Designing a minibinder against a PD(D/E)XK endonuclease domain

The target is a PD(D/E)XK endonuclease domain-containing protein from Alphaproteobacteria, and the sequence used may be a single domain of it. The site runs along a helical stretch near its N-terminus and takes in neighboring strands and loops.

Target sequence: MLTKLSSLQSGTLGELLAVARLNSLGHAAYISPEGAPGHDVIVVVAGRSLSIEVKTRQFLNRASEITRWPVDMKTKGDADFFLFIELDLRSLAPTFYLLTNAQARETYKNHVGGGSCIPPQVRQRVAPNDFSALNA

The starting binder has 94 residues and three helices: MSADEAWEEFLEEAELIVEALRNNPNRPLFVVAIARRAQDVQRRVIRRRFRRYGRSSRRSRSSRRRFFRRFDRRSDFADRRVDRLERQVERRAR

In silico complex, binder last:
């Protein structure tokens, strides 16, 4: 039976998968320098550098095992986009959900101990693996 | 429209890596292998852009070298992330 990855392992893999996918779709994207302030990924769209905050969660059997994408809106709430990743641990294949800042805030619920974006609400607002919001 | 060929090749390679390591007790090692393959996608795609950049314009040799240096810097950031992940996996295996 597969063992879950640490948050560092899944987070790092998610960021690398995001950059790989964005570049394969023709977007100029790169991982921010380690230790730099700001967000995890930068994408250049129409000559502008836009920020993407990447949050990765994993599942062993069903995507419904993912009940939250924790998001610190105090420190990360100014990202241009949020990219939520579902990692299927059986294949390490990602499913991407790209939301604008406004869309992410519509899925956000503040709780004691920190807030999160709610997966059913995320899935209702955007199609999986749809990056067309970058062209709007 | 079909996904980029490099991404589809990555997905196929990832399946093979996961299957080959299915019974490996140090399962985080396939995470490192997958991460390196994902970085290879980025390199292949950017190199195709570099070839198109040089072929489709009257660009000088120095202009091409500047473009390639930016590519190297972006790759270095990702490579360092993968290297740090690998060291962490190796420490936990001890």
């Amino acid at each position: 039976m597969l063992t879950k990855l640490s948050s560092l392992q899944s987070g790092t893999l998610g960021e690398l998968l995001a950059v790989a996918r964005l570049n394969s779709l023709g977007h100029a994207a790169y991982i921010s320098p380690e230790g730099a302030p700001g967000h995890d990924v930068i994408v250049v769209v129409a000559g502008r550098s836009l920020s993407i905050e990447v949050k990765t969660r994993q599942f062993l059997n069903r995507a419904s095992e993912i009940t939250r994408w924790p998001v610190d809106m105090k420190t990360k709430g100014d990202a241009d986009f949020f990219l939520f990743i579902e990692l299927d641990l059986r294949s390490l294949a990602p499913t991407f959900y790209l939301l604008t800042n406004a869309q992410a805030r519509e899925t956000y619920k503040n709780h004691v101990g920190g807030g999160s974006c709610i997966p059913p609400q995320v899935r209702q607002r955007v199609a999986p693996n749809d990056f067309s919001a970058l062209n709007a | 429209m079909s996904a980029d060929e490099a991404w589809e090749e990555f997905l196929e390679e990832a399946e093979l890596i996961v299957e080959a390591l299915r019974n490996n007790p140090n399962r985080p090692l396939f995470v490192v292998a997958i991460a390196r393959r994902a970085q290879d996608v980025q390199r292949r795609v950017i190199r195709r852009r570099f070839r198109r950049y040089g072929r489709s314009s009257r660009r000088s040799r120095s202009s091409r070298r500047r473009f390639f240096r930016r590519f190297d810097r972006r790759s270095d950031f990702a490579d360092r992330r993968v290297d740090r992940l690998e060291r962490q996996v190796e420490r936990r295996a001890r």

Structures and outcomes here are all computed, so every effect on binding is a model's informed guess and not a measurement. Each trial changes the parent sequence, meaning the best design so far. Residues belong to the binder unless identified as the target's.

1. P28K and Q39Y change two helix 2 residues that graze target Q9 and L16, respectively. Predicted binding is weaker, and the parent sequence stays. The variant has no reliable docked position. Both replacements are larger and may crowd the interface, but their effects cannot be separated.

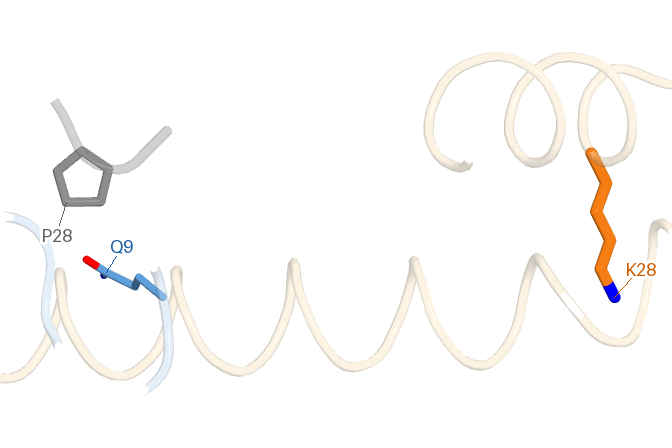
P28K near target Q9, overlaid on the earlier design's pose, with the old side chain gray, the new one orange and target residues blue, as in all close-ups. Dashes in these pictures mark polar contacts in a single prediction; only those that persist from model to model count as bonds in the text.

2. A38L enlarges a helix 2 alanine that lightly touches target L16, L17 and A20. Predicted affinity is about the same, and the change is not kept. The leucine packs against target L16 and L17, and W7 also reaches target L17, but V31 loses target L13. The added hydrophobic contact may simply offset the loss.

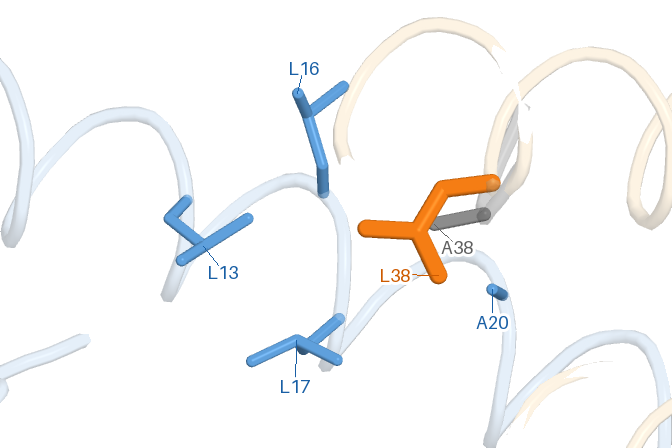
A38L with target L13, L16, L17 and A20.

3. F77E puts an acid in place of a helix 3 phenylalanine resting on target P33. The calculation shows no clear preference, so F77 stays. Glutamate keeps that contact and hydrogen-bonds to the backbone of target E34, while R49 loses its bonds to target N23. Position 77 apparently does not need an aromatic ring.

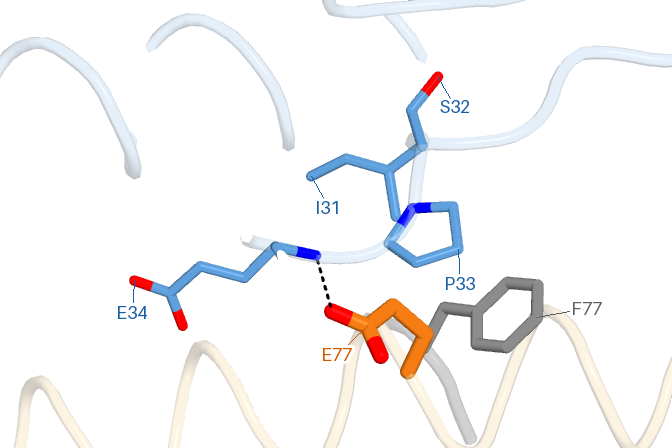
F77E beside target I31 through E34.

4. F50A trims a helix 2 residue with no steady target contact, and Q88N shortens a helix 3 residue that brushes target L8. Predicted affinity rises, and this becomes the parent sequence. N88 packs against target L8 and hydrogen-bonds to target Q9, while L85 gains target T12 and V89 gains target Q9. The shorter amide may let helix 3 sit more snugly, although F50A could also contribute.

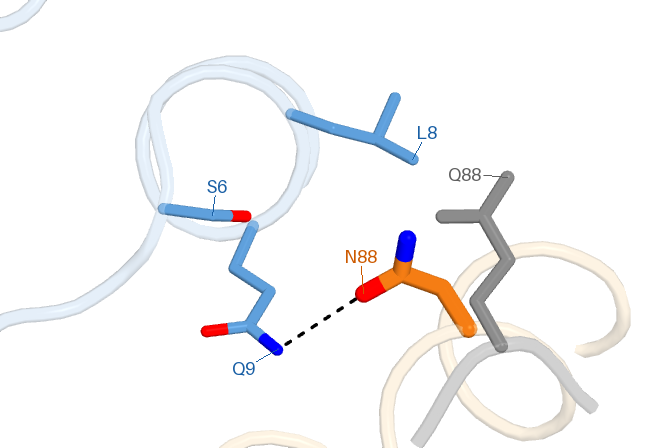
Q88N with target S6, L8 and Q9.

5. R74H replaces a helix 3 arginine lying against target Y30. Predicted binding is essentially unchanged, and arginine is retained. Histidine also lies against the tyrosine and adds a hydrogen bond to the backbone of target I31. Both side chains have flat groups that suit an aromatic neighbor, which may explain the tie.

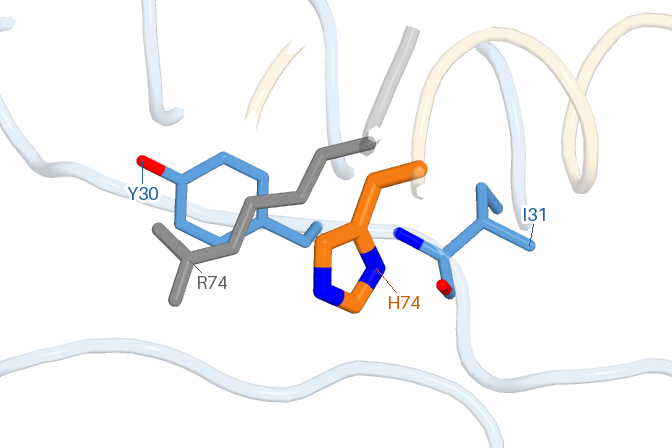
R74H with target Y30 and I31.

6. R49D reverses the charge of a helix 2 residue that, in this parent sequence, only skims target N23, G26, H27 and A28. The change is disfavored by the calculation and dropped. Aspartate makes no steady target contact. Arginine's reach and hydrogen-bond donors probably suit this loop and the end of the target helix better than a short acid does.

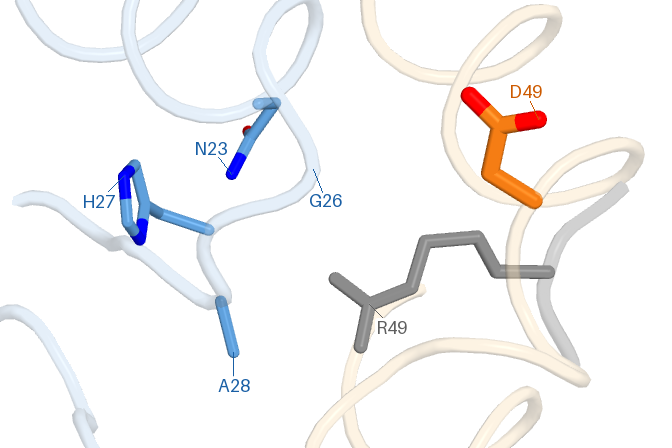
R49D near target N23, G26, H27 and A28.

7. W7H, L85H and V89L come together. W7, in helix 1, covers target A20, R21, P94 and F96; L85 contacts target Q9 and T12, and V89 contacts target Q9. Predicted affinity falls sharply, and all are discarded. The model cannot place this binder with confidence. Replacing two hydrophobic residues with smaller or more polar histidines is a plausible cause, though no change is tested alone.

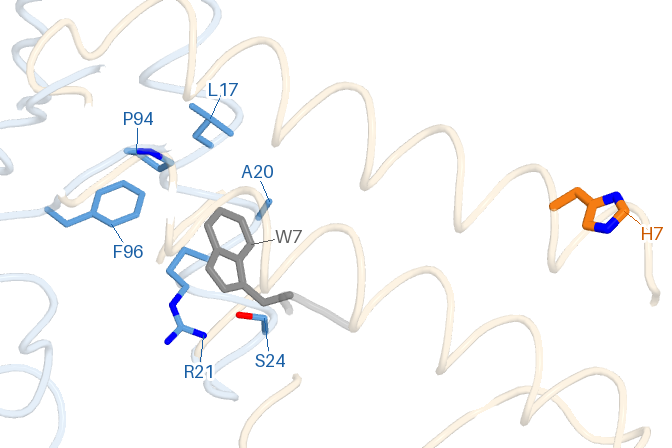
W7H overlaid on the earlier design's pose, with target A20, R21, P94 and F96 among its neighbors.

8. R49M, R74D and V89K alter residues that skim the target's N23 region, rest on target Y30 and meet target Q9, respectively. Predicted binding is much weaker, so the parent sequence stands. No dependable pose emerges. Aspartate may cover the tyrosine less well than arginine or histidine, and lysine may fit poorly where valine packed, but these remain guesses.

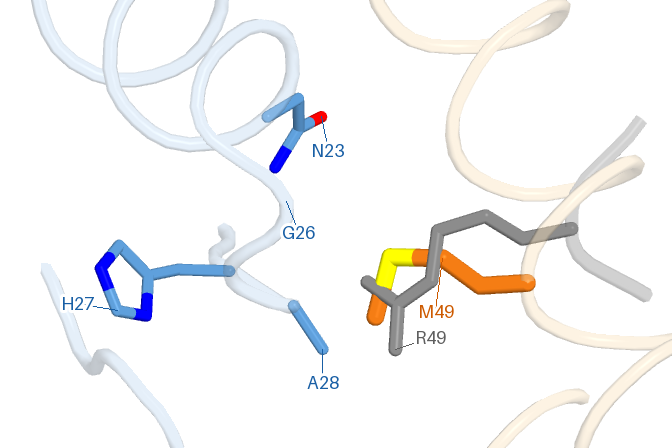
R49M near target N23, G26, H27 and A28.

9. Q39F, Q42A and F77R are combined. Q39 grazes target L16, Q42 packs against target V19 and A20, and F77 rests on target P33. The set is strongly disfavored by the calculation and is not kept. Its docking is uncertain, leaving no contacts to interpret. As in trial 1, an aromatic residue occupies position 39, though the loss of Q42's packing could matter as much.

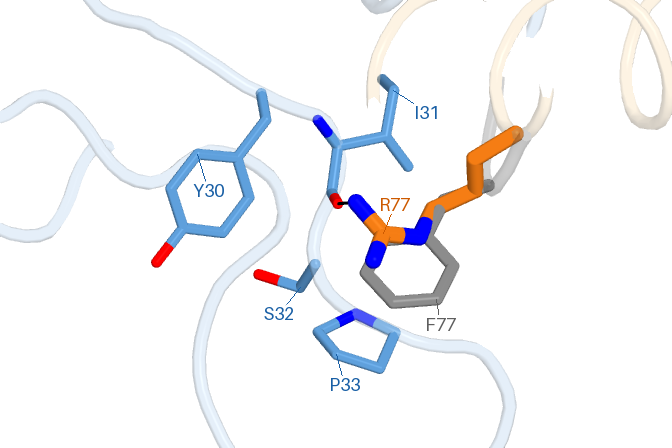
F77R beside target Y30 through P33.

10. R92S shortens an arginine near the end of helix 3 that lightly touches target S6 and Q9. Predicted affinity is higher, and the change is carried forward. Serine itself only brushes target Q9. However, loop residue P25 now packs against target L2 and forms a backbone-to-backbone hydrogen bond with target T3, and P28 meets target Q9. Removing the long side chain may let the target's N-terminus settle against the binder.

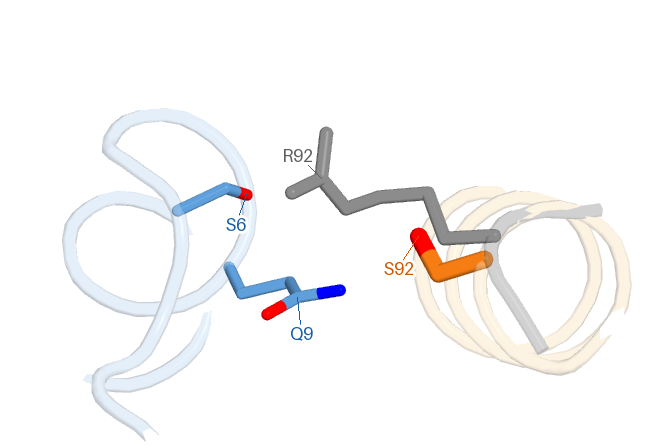
R92S with target S6 and Q9.

11. D4A removes a helix 1 salt bridge to target R21, F77R replaces a ring lying on target I31 and P33, and A93Q alters a residue with no steady target contact. Predicted binding is stronger, and all three enter the parent sequence. R77 lies along target I31, S32 and P33 and hydrogen-bonds to the I31 backbone, while R81 loses its hold on that segment. A4 grazes target S24, and Q93 remains free. Arginine plausibly suits this exposed backbone, but the credit cannot be divided. The result does suggest that F77R alone does not explain trial 9.

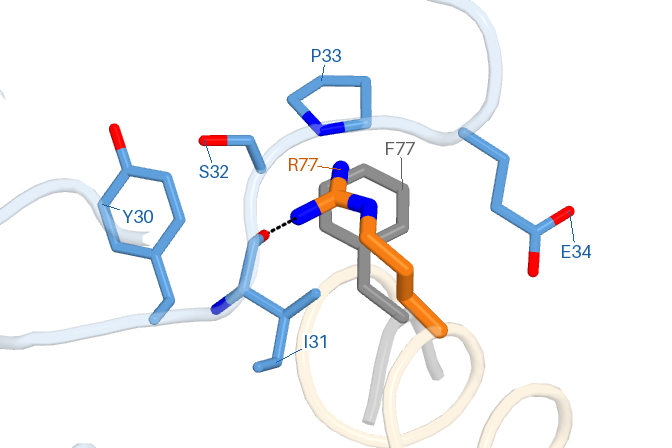
F77R with target Y30 through E34.

12. F30A removes a helix 2 ring packed against target L92, and R49M replaces an arginine now hydrogen-bonded to target N23. Predicted affinity is lower, and neither is adopted. A30 hardly reaches target L92, although V31 and I34 gain contact with it. M49 lies against target G26, H27 and A28 without the hydrogen bond. Losing that bond would fit the result for R49D, but F30A confounds the comparison.

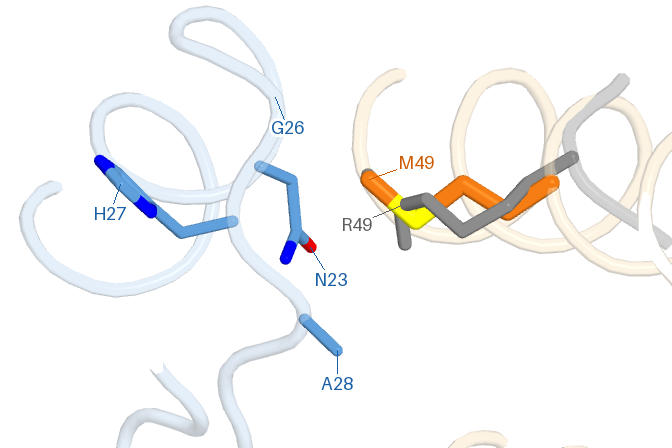
R49M with target N23, G26, H27 and A28.

13. P28V, R49A, V82I and N88V are tried together. P28 packs against target T3, L5 and Q9, R49 bonds to target N23, V82 touches target L16, and N88 contacts target L8 and bonds to Q9. Predicted affinity falls steeply, and the parent sequence is unchanged. No trustworthy complex is found. The removal of two hydrogen-bonding side chains may be partly responsible.

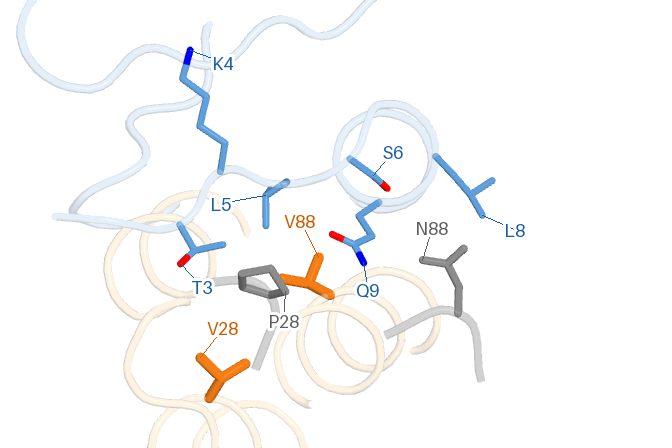
P28V and N88V overlaid on the earlier design's pose, near target T3, L5, L8 and Q9.

14. F10L changes a helix 1 residue packed against target L17. P25F and P28H replace the prolines that meet target L2 and T3, and target T3, L5 and Q9, respectively. Predicted binding is far weaker, and the set is dropped. All three new residues make only glancing contacts, and position 25 loses its backbone hydrogen bond. Bulky rings probably displace the target's N-terminus, while leucine may cover target L17 less well.

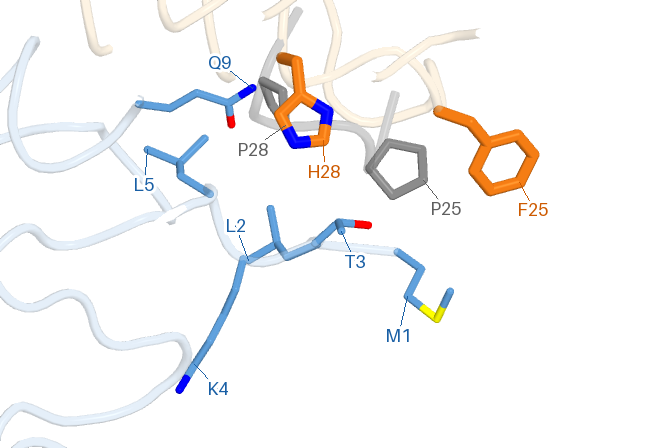
P28H and P25F with target M1 through L5 and Q9.

15. A3S, V31Q, A38N and R74N place small or medium polar residues at four contacts. A3 touches target S24, V31 packs against target L5 and L13, A38 skims target L16, L17 and A20, and R74 rests on target Y30. The calculation strongly disfavors the variant, and it is set aside. Its pose is unresolved. Amides at 31 and 38 would face leucines, which likely cannot replace the hydrogen bonds they make with water.

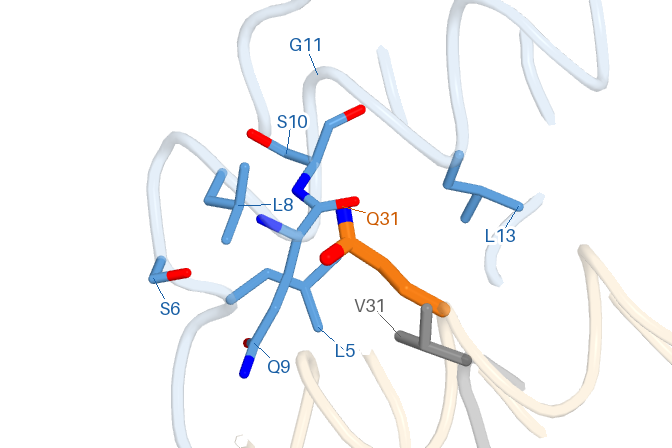
V31Q overlaid on the earlier design's pose, near target L5, Q9 and L13.

16. A4R, P28L and R81A change a light contact with target S24, the packing against target T3, L5 and Q9, and a helix 3 salt bridge to target E15. Predicted affinity falls, so the parent sequence remains. All three replacements merely graze the target, and P25 loses target L2. The missing salt bridge and a larger residue at 28 are both plausible causes.

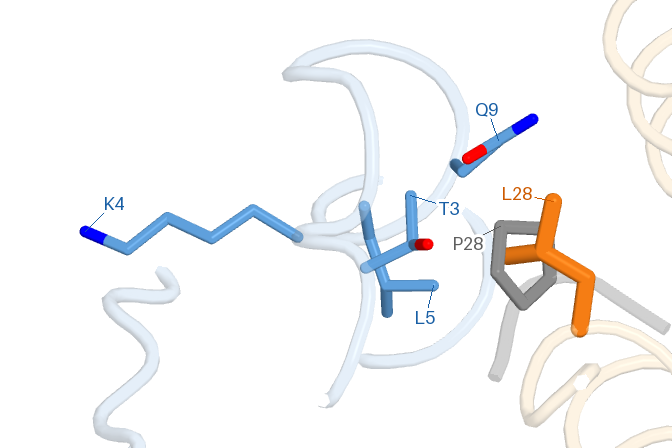
P28L with target T3, K4, L5 and Q9.

17. I46V, A78V and V89R alter residues that pack against target N23, brush target L16 and meet target Q9, respectively. Predicted affinity is much lower, and none is kept. The model finds no convincing placement. Leucine, lysine and arginine at 89 have each appeared in strongly disfavored variants, hinting at limited room, though always alongside other changes.

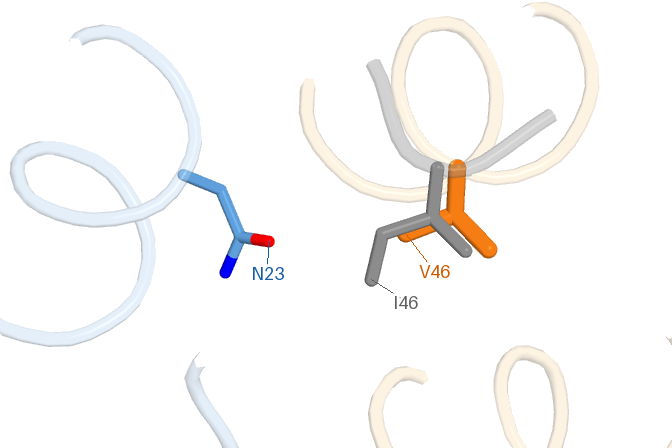
I46V overlaid on the earlier design's pose, beside target N23.

18. P28G, F30A and V31A shrink the helix 2 residues that contact target T3, L5 and Q9, target L92, and target L5 and L13, respectively. R81K changes the salt-bridge partner of target E15. The combination is favored by the calculation and becomes the parent sequence. G28 and A30 make only faint contacts, and A31 keeps target L5. R27 gains target L5 and L92, and I34 shifts from target L13 to L92. K81 preserves the salt bridge and packs against target T12 and I31. Smaller neighbors may let R27 nestle in, although lysine could account for the gain. F30A is evidently tolerable in this setting.

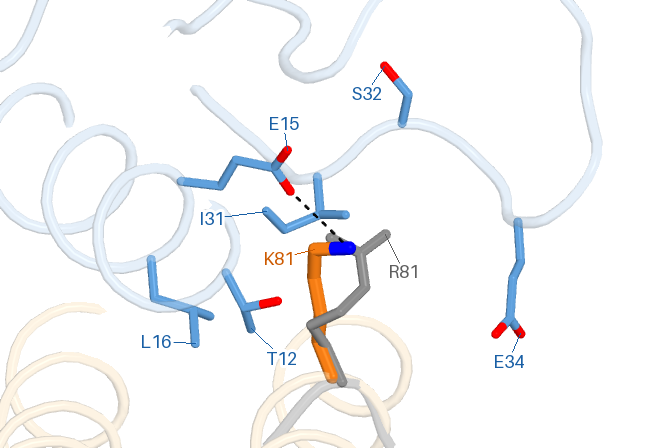
R81K with target T12, E15, L16 and I31.

19. A31F, Q42I and K81M put hydrophobic residues at the contacts with target L5, target V19, and target T12, E15 and I31. Predicted binding is much weaker, and the changes are discarded. F31 reaches target L5 and L13, I42 covers target V19 and A20, and M81 meets target T12, L16 and I31. Yet the salt bridge disappears, and R27 loses its packing against target L5, L89 and L92. The new packing apparently cannot offset these losses.

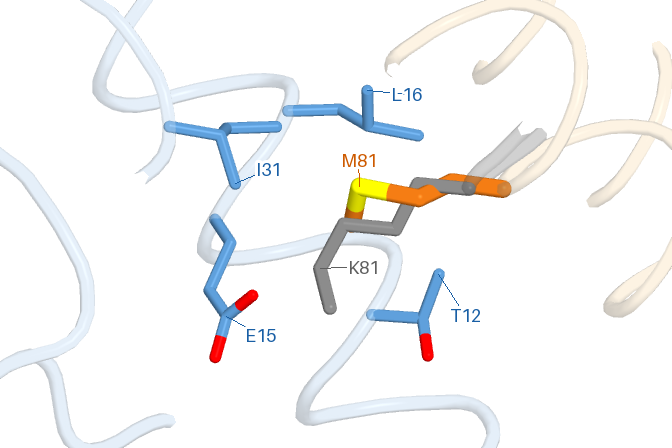
K81M with target T12, E15, L16 and I31.

The best design is that of trial 18, carrying D4A, P28G, F30A, V31A, F50A, F77R, R81K, Q88N, R92S and A93Q. Its interface is modelled with confidence, and its predicted binding is much stronger than that of the starting design.

Final sequence: MSAAEAWEEFLEEAELIVEALRNNPNRGLAAVAIARRAQDVQRRVIRRRARRYGRSSRRSRSSRRRFFRRFDRRSDRADRKVDRLERNVERSQR

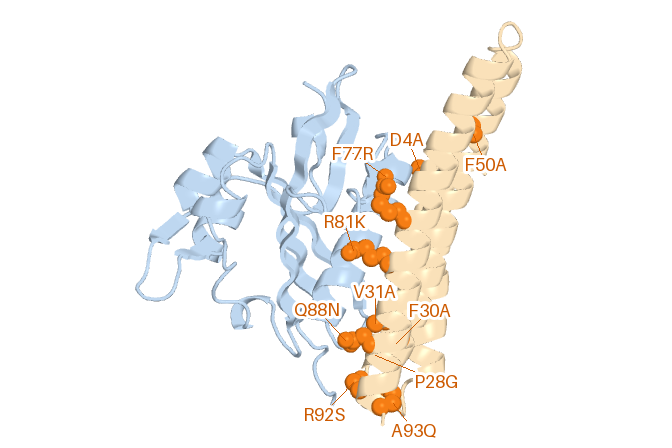
The final complex, with the target pale blue, the binder pale orange and side chains that differ from the start shown as orange spheres.

The predictions favor a hydrophobic center with polar contacts around it. W7 covers target A20 and R21, while F10, V82 and I34 meet target L17, L16 and L92. Along helix 3, they favor a flat group at 74 against target Y30, arginine at 77 along the target's I31 to P33 segment, and a positive charge at 81 for target E15. R84 pairs with target E34. Compact residues suit the area around target Q9, where N88 and S92 form hydrogen bonds and L85 and V89 pack. At the other end of the target helix, arginine at 49 suits target N23.

Near the target's N-terminus, the predictions favor proline at 25 and small residues at 28, 30 and 31, leaving R27 to pack among target leucines and bond to the backbone of target L89 and R90. They disfavor an acid at 49 and, on the less certain evidence of combined changes, bulk at 25, 28 or 89, aromatic rings at 39, amides facing the target's leucines, and a neutral residue at 81.